# A helical minibinder against an ACT domain-containing protein

## The starting design

The target was an ACT domain-containing protein from Natranaerobius trueperi. All structures and binding changes described here were computational predictions, not observations.

Target: MSVVIMLNDRSGALAEVLKVLAAARANVLTINQGIPIHGVSNVSIFFDTQFLILDIQTVIQNIEQLQNVKSVEVVGQKDSN

Starting binder: SSAKLSKRELKFLLDTAERLLKNLKTQMEILEARADAIPELPEEEREKARAFHERTRRHLESFIEELKELIKEVEEELEEEES

Co-folded model of the target and the binder:
């Protein structure tokens, strides 16, 4: 599961996102930082959804509700074939 | 937003934050090593390379500091749960 999160350029935003993911039991695999655009940091987070205790839409909503998060975009979900 | 995490969730968050901190520190080391090569670039490319390096370094430092603060906070919360 891959999401791109637009964060305000303020301290604590990443920690808040990680707390939401931990509460949902999402296993974060990697974080990659993009180039800021207009004072907004782009963060790509790859996490495993195997053990989630919430559906993924609820997890996304909880992240979007954070004060320092401007948006969340789901980029990819890899289907096993 | 609810900030209540169980002991199990706090331990999971701590492990995650420690792994990510290690990864970010490694990325910082690589970035700094590449910056040592900037003077070897054609003069016209040096300013762009320095600007990219500075922007990337600031974001990595910010995330590293956030993870350090998160780890400290989580460790303190785990101690309170055990007392």
């Amino acid at each position: 599961m891959s999401v791109v999160i637009m964060l305000n350029d303020r301290s604590g935003a990443l920690a808040e996102v990680l707390k939401v993911l931990a509460a949902a039991r999402a296993n974060v695999l990697t974080i990659n930082q993009g180039i800021p655009i207009h004072g907004v940091s782009n963060v790509s987070i790859f996490f495993d959804t195997q053990f989630l205790i919430l559906d993924i839409q609820t997890v996304i909503q909880n992240i979007e509700q954070l004060q320092n998060v401007k948006s969340v975009e789901v980029v990819g979900q890899k289907d096993s074939n | 937003s609810s900030a209540k995490l169980s002991k199990r969730e706090l331990k999971f968050l701590l492990d995650t934050a420690e792994r990510l901190l290690k990864n970010l520190k490694t990325q910082m080391e690589i970035l700094e090593a590449r910056a040592d090569a900037i003077p070897e670039l054609p003069e016209e490319e040096r300013e762009k390379a320095r600007a990219f390096h500075e922007r990337t370094r600031r974001h990595l430092e910010s995330f590293i500091e956030e993870l350090k603060e998160l780890i400290k906070e989580v460790e303190e919360e785990l101690e309170e749960e055990e007392s």

The binder lay across the target with two helices. From helix 1, Phe12, Leu13, Thr16 and Leu20 covered a patch including target Leu18, Ala22 and Val28, while Arg19 hydrogen-bonded to the strand edge. From helix 2, Phe63 and Leu70 met target Leu14 and Leu18, respectively. Binder Glu66 bonded to the backbone around target Gly12, and binder Glu73 formed a salt bridge with target Lys19.

Each round mutated the parent, meaning the best binder so far.

## The target helix and nearby loops

Round 1, Leu13→Val/Glu66→Asp, was predicted to be severely damaging. Leu13 had rested against target Leu18, Lys19 and Ala22, and Glu66 had bonded to the backbone of target Gly12 and Ala13. Both side chains became shorter, but the variant could not be placed reliably, leaving the cause open.

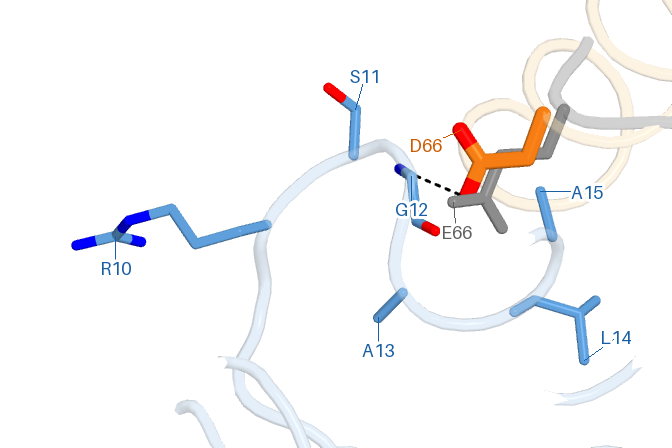
Glu66→Asp near target Gly12, Ala13 and Leu14, with the old side chain gray, the new one orange and target residues blue. Only one of the repeated predictions is pictured each time, with dashes for its possible hydrogen bonds; the discussion ignores those that don't recur across predictions.

In round 2, Arg55→Lys was predicted to be tolerated, and the parent stayed. Arginine had grazed target Ile35, and lysine brushed Pro36, His38 and Gly39 in the same loop. Neither long, positive side chain seemed to find much grip.

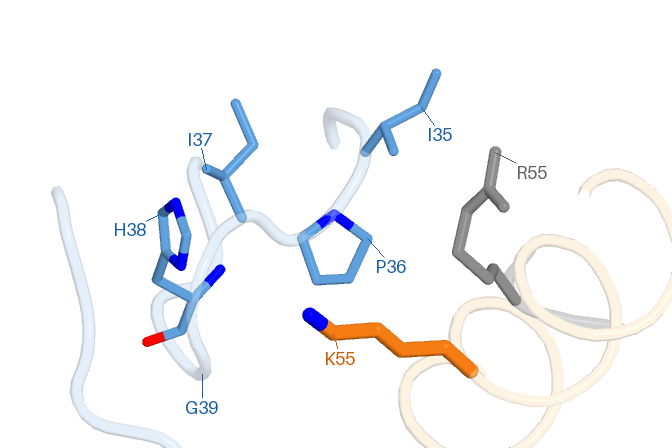
Arg55→Lys beside the target loop from Ile35 to Gly39.

Phe12→Tyr, in round 3, came out neutral in the prediction and was not kept. Phenylalanine had contacted target Ala22, Ala26 and Asn27, whereas tyrosine engaged only Asn27, adding a hydrogen bond. That bond may have offset the lost packing.

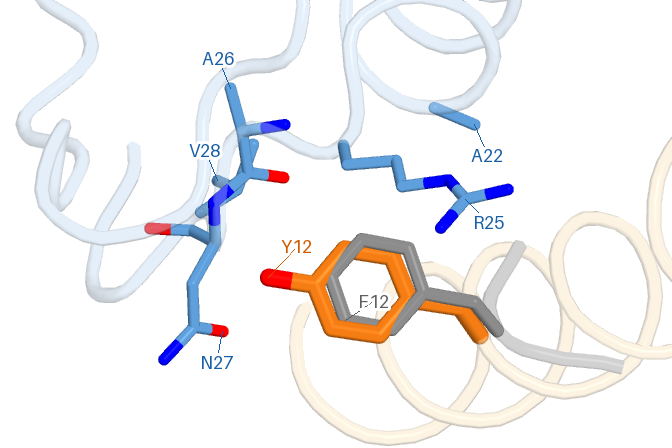
Phe12→Tyr near target Ala22, Ala26 and Asn27.

## The central face

The prediction for round 4, Gln27→Ile/Phe63→Ser, was damaging. Gln27 had only skimmed target Ile31, while Phe63 lay against target Leu14, Gln33 and Val43. Serine may have left that space empty, but no dependable pose emerged, and neither mutation was tested alone.

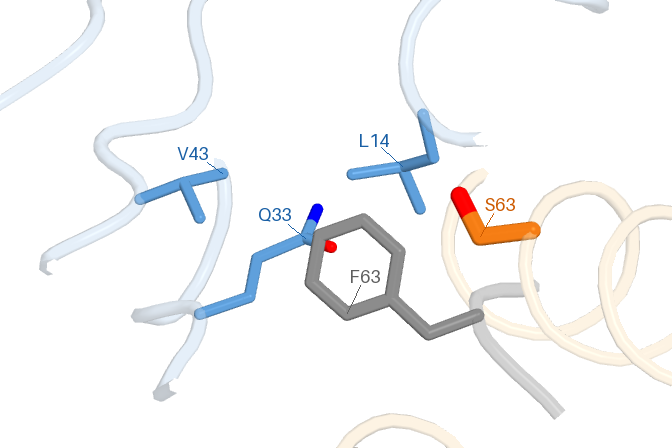
Phe63→Ser facing target Leu14, Gln33 and Val43.

Round 5 combined Leu13→Val/Thr16→Ile and was predicted to be damaging. Thr16 had touched target Val28, but the new contacts were uncertain. Sharing Val13 with round 1 suggested, without proving, that valine was too short to reach the target helix as leucine did.

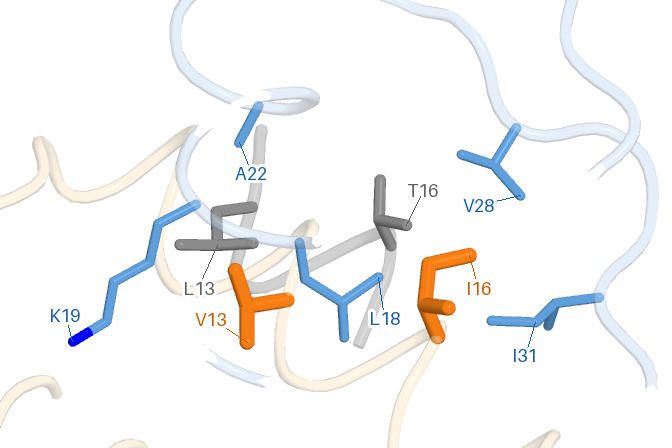
Leu13→Val/Thr16→Ile opposite target Leu18, Ala22 and Val28.

For Arg55→His/Leu70→Asn in round 6, the predicted effect was heavily damaging. The binding mode became unclear. Arg55 had been marginal, whereas Leu70 had covered target Ala15, Leu18 and Lys19, making polar asparagine on this greasy surface the likelier cause.

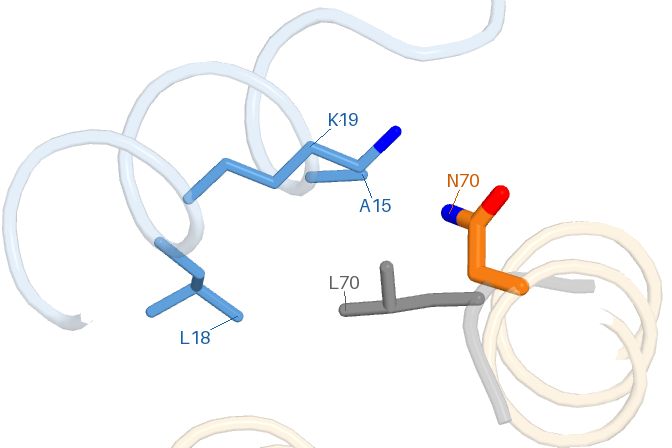
Leu70→Asn beside target Ala15, Leu18 and Lys19.

Round 7, Leu60→Phe/Leu70→Arg, was predicted to be very damaging. Again the placement was unreliable. Leu60 had lacked a lasting target contact, while arginine at 70 would bring positive charge toward target Lys19. Both replacements of Leu70 pointed to a nonpolar preference, though each had a companion mutation.

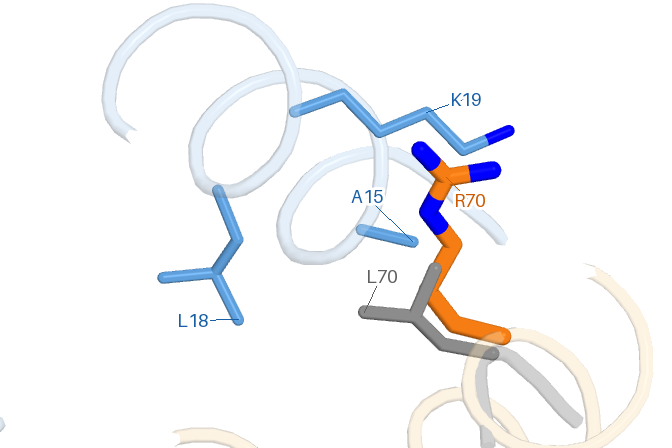
Leu70→Arg, overlaid on the earlier design's pose, near target Ala15, Leu18 and Lys19.

## Helix 1 and the strand edge

Asn23→Gln was predicted to be advantageous in round 8 and became the parent. Asparagine had made no consistent contact. Glutamine, one methylene longer, hydrogen-bonded to the backbone of target Leu29 and leaned on Thr30, so reach probably mattered. Binder Leu24 also met target Ile31, and binder Gln27 bonded to target Asn32.

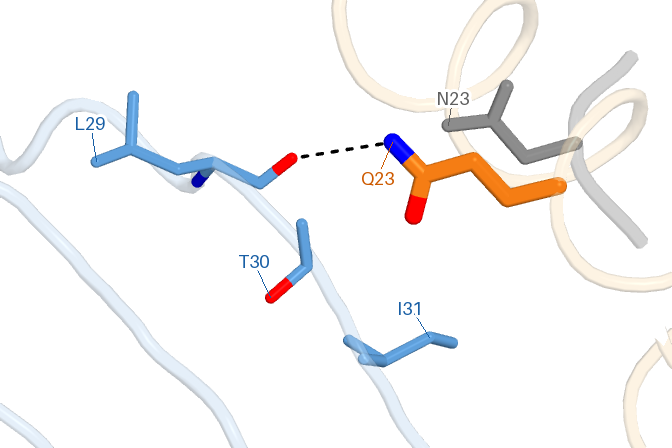
Asn23→Gln along target Leu29, Thr30 and Ile31.

Round 9, Glu9→Val/Gln23→Ser, was predicted to be tolerated but did not displace the parent. Serine gave up glutamine's strand contacts, while valine settled against target Ala22, which Glu9 had merely brushed. Either the new packing compensated, or those strand contacts were not essential.

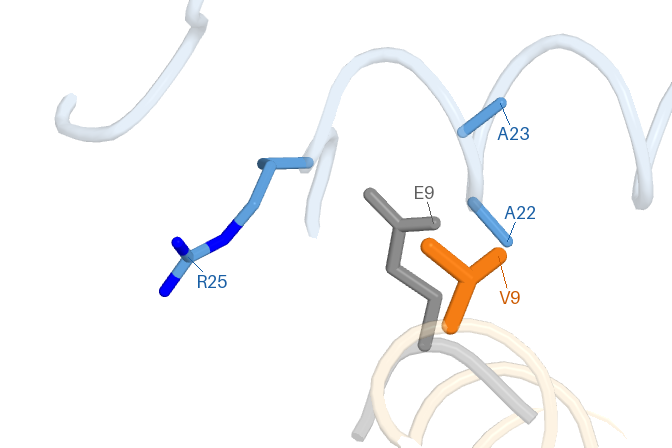
Glu9→Val near target Ala22, Ala23 and Arg25.

With Thr26→Ala in round 10, predicted binding was essentially unchanged, and Thr26 stayed. Neither side chain engaged the target, which probably explained the indifference.

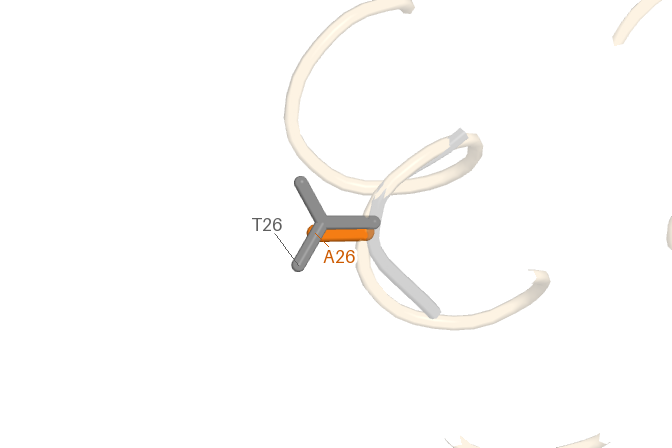
Thr26→Ala, with no target residue close enough to draw.

## Helix 2 and the Gly12 loop

Glu66→Ile, in round 11, was predicted to be tolerated and was not adopted. Glutamate had bonded to the backbone of target Gly12 and Leu14. Isoleucine instead rested against target Ser11 and Leu14, apparently trading hydrogen bonds for comparable nonpolar contact.

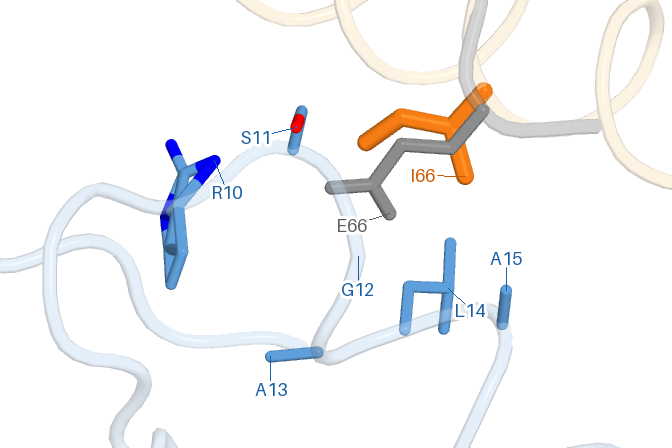
Glu66→Ile beside target Ser11, Gly12 and Leu14.

Round 12 tried Glu66→Arg, which was predicted to be damaging. Arginine touched only target Ser11, offering neither glutamate's backbone bonds nor isoleucine's contact with target Leu14. Exposed backbone NH groups at the start of a helix, as here, generally suit negative charge better than positive.

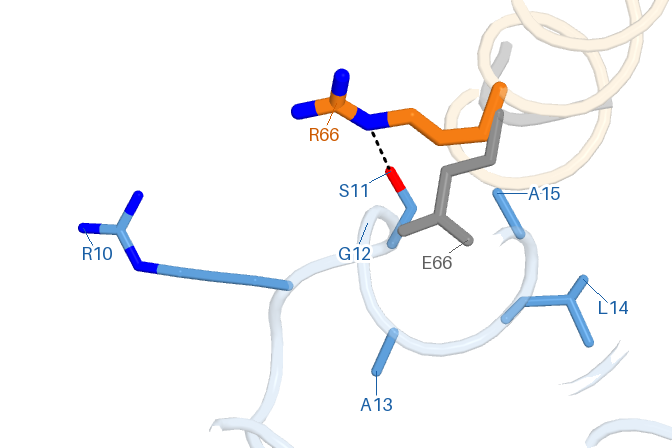
Arg66 replacing Glu66 near target Ser11, Gly12 and Leu14.

In round 13, Phe63→Asn/Glu66→Asp was predicted to be strongly advantageous, giving a new parent. Asn63 gave up phenylalanine's contacts with target Leu7 and Val43, but still touched Leu14 and hydrogen-bonded to Gln33. Asp66 bonded to the backbone of target Gly12, Ala13 and Leu14, as if capping the helix. Binder Gln23 and Gln27 also gained backbone bonds to target Ile31 and Gln33, respectively.

Neither mutation could be credited alone. Asp66 had also appeared in round 1, so its partner evidently mattered.

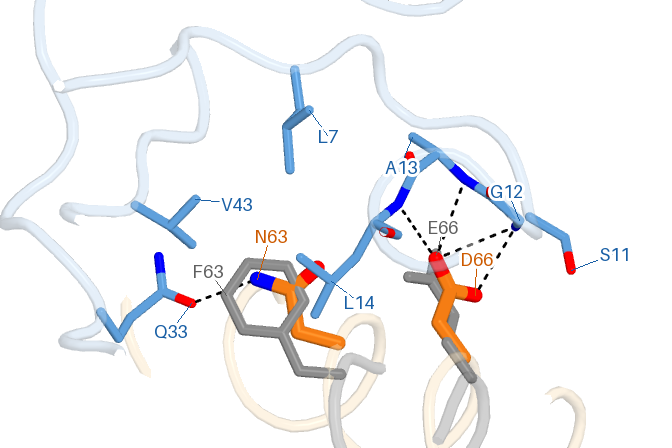
Phe63→Asn/Glu66→Asp with target Gly12, Ala13, Leu14 and Gln33.

## The Pro36 loop and the interface margins

Round 14, Arg55→Leu/Glu81→Ala, was predicted to be advantageous, and both mutations were carried forward. Leucine nestled against target Pro36 and Gly39, which arginine had only grazed. Position 81 stayed clear of the target, so nonpolar contact at 55 was the likelier, though unisolated, explanation.

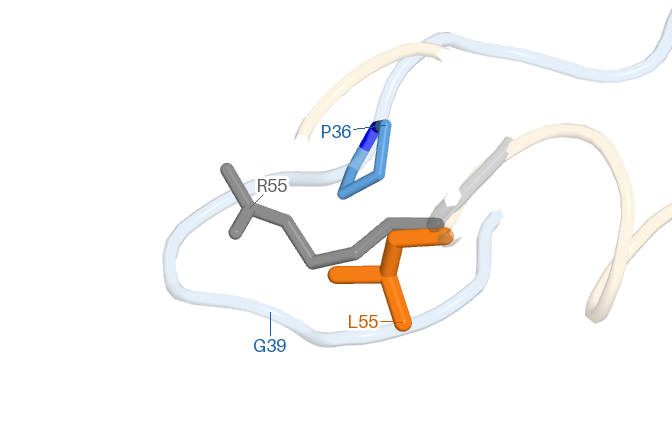
Arg55→Leu against target Pro36 and Gly39.

Thr56→Ser/His59→Met, in round 15, proved damaging in the prediction. Serine retained only Pro36 from threonine's faint contacts with target residues 33 to 36. Methionine kept histidine's contacts with target Pro36 and Ser41 and added Gly39, so the contacts did not clearly explain the loss.

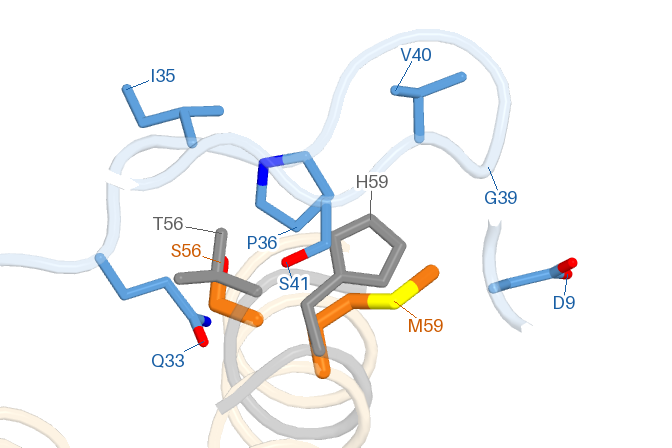
Thr56→Ser/His59→Met near target Gln33, Pro36, Gly39 and Ser41.

For round 16, Leu24→Phe/Glu54→Arg, the prediction was severely damaging. Position 54 did not engage the target either way. Phe24 met target Leu14 in place of Ile31, while binder Leu20 lost target Val28 and Thr30, and binder Gln23 lost its bond to target Leu29. The bulky ring may have pushed helix 1 off the strand.

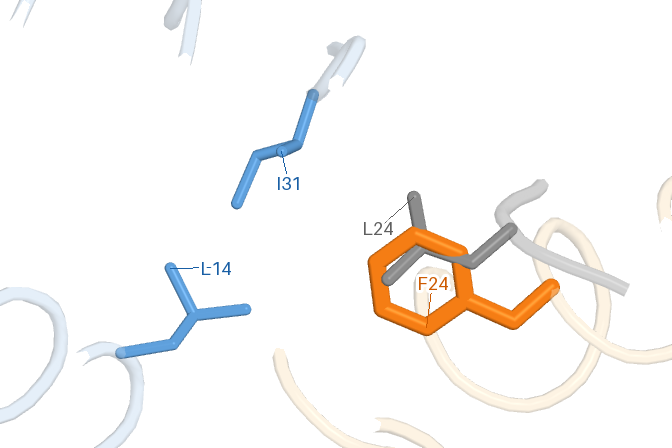
Leu24→Phe near target Leu14 and Ile31.

Round 17 introduced Ala3→Val/Arg50→Tyr, which was predicted to be tolerated and was left behind. Valine reached target Lys19, unlike alanine, while position 50 remained out of contact. A touch from the binder's terminal loop apparently added little.

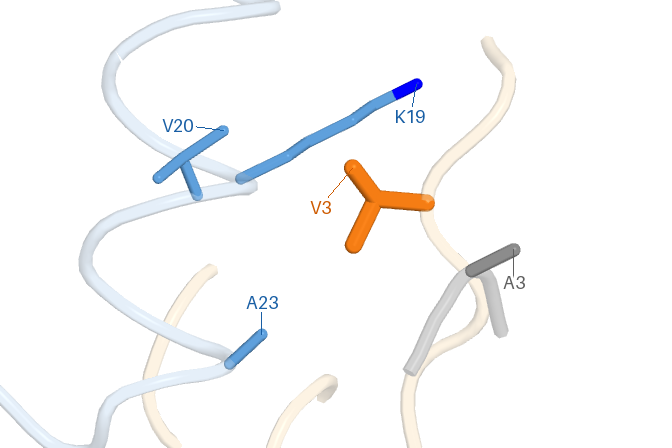
Ala3→Val near target Lys19, Val20 and Ala23.

Leu55→Glu/Thr56→Ser was predicted to be damaging in round 18. Glutamate kept target Pro36 and exchanged leucine's packing against Gly39 for a backbone hydrogen bond. Serine sat closer to that proline than threonine had. Burying charge may have been costly, but Ser56, shared with round 15, was also suspect.

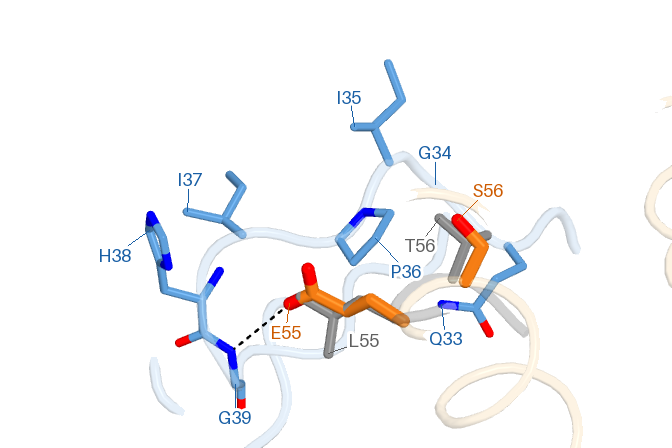
Leu55→Glu/Thr56→Ser beside target Pro36 and Gly39.

Round 19, Leu24→Phe/His59→Met, was predicted to be highly damaging. Met59 touched target Gln33 and Pro36, losing histidine's contact with Ser41. Phe24 again switched from target Ile31 to Leu14, and binder Leu20 and Gln23 lost the same strand contacts as in round 16. The repetition implicated the ring, without clearing methionine.

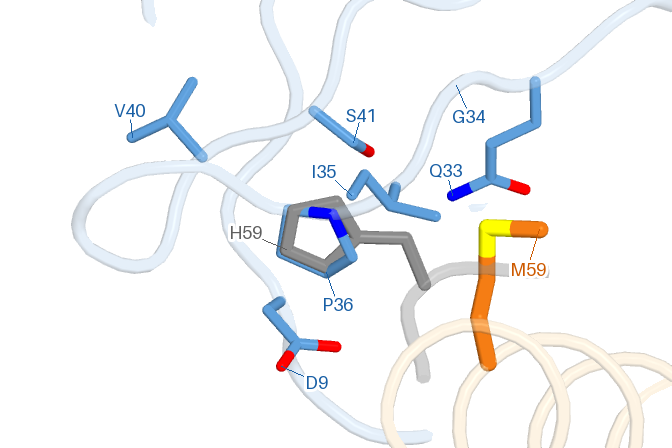
His59→Met near target Gln33, Pro36 and Ser41.

## The resulting complex

The best design came from round 14 and carried Asn23→Gln/Arg55→Leu/Phe63→Asn/Glu66→Asp/Glu81→Ala. It was predicted to bind far better than the start, with a confidently modelled interface.

Final binder: SSAKLSKRELKFLLDTAERLLKQLKTQMEILEARADAIPELPEEEREKARAFHELTRRHLESNIEDLKELIKEVEEELEEAES

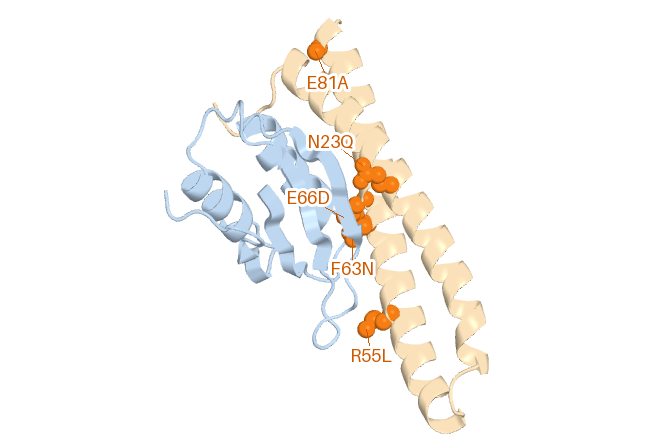
The whole final complex, with the target pale blue, the binder pale orange and side chains differing from the start as orange spheres.

## What this target wants

The predictions favored a nonpolar center bordered by hydrogen bonds to exposed target backbone. Leucines at binder positions 13, 20 and 70 covered the surface around target Leu18, supported by an aromatic residue at 12 and by Glu73 pairing with target Lys19. Along the target strand from Val28 to Gln33, the favored binder residues were Arg19, Gln23 and Gln27 for backbone bonding, with Leu24 against target Ile31.

On helix 2, the predictions favored Asn63 together with Asp66, addressing target Gln33 and the backbone from Gly12 to Leu14. At the target's Pro36 loop, they favored binder Leu55, Thr56 and His59.

The clearest substitution to avoid was arginine at binder position 66. Phenylalanine at 24, valine at 13, polar or charged residues at 70, serine at 56 and methionine at 59 also accompanied predicted losses, although each was tested only in combination.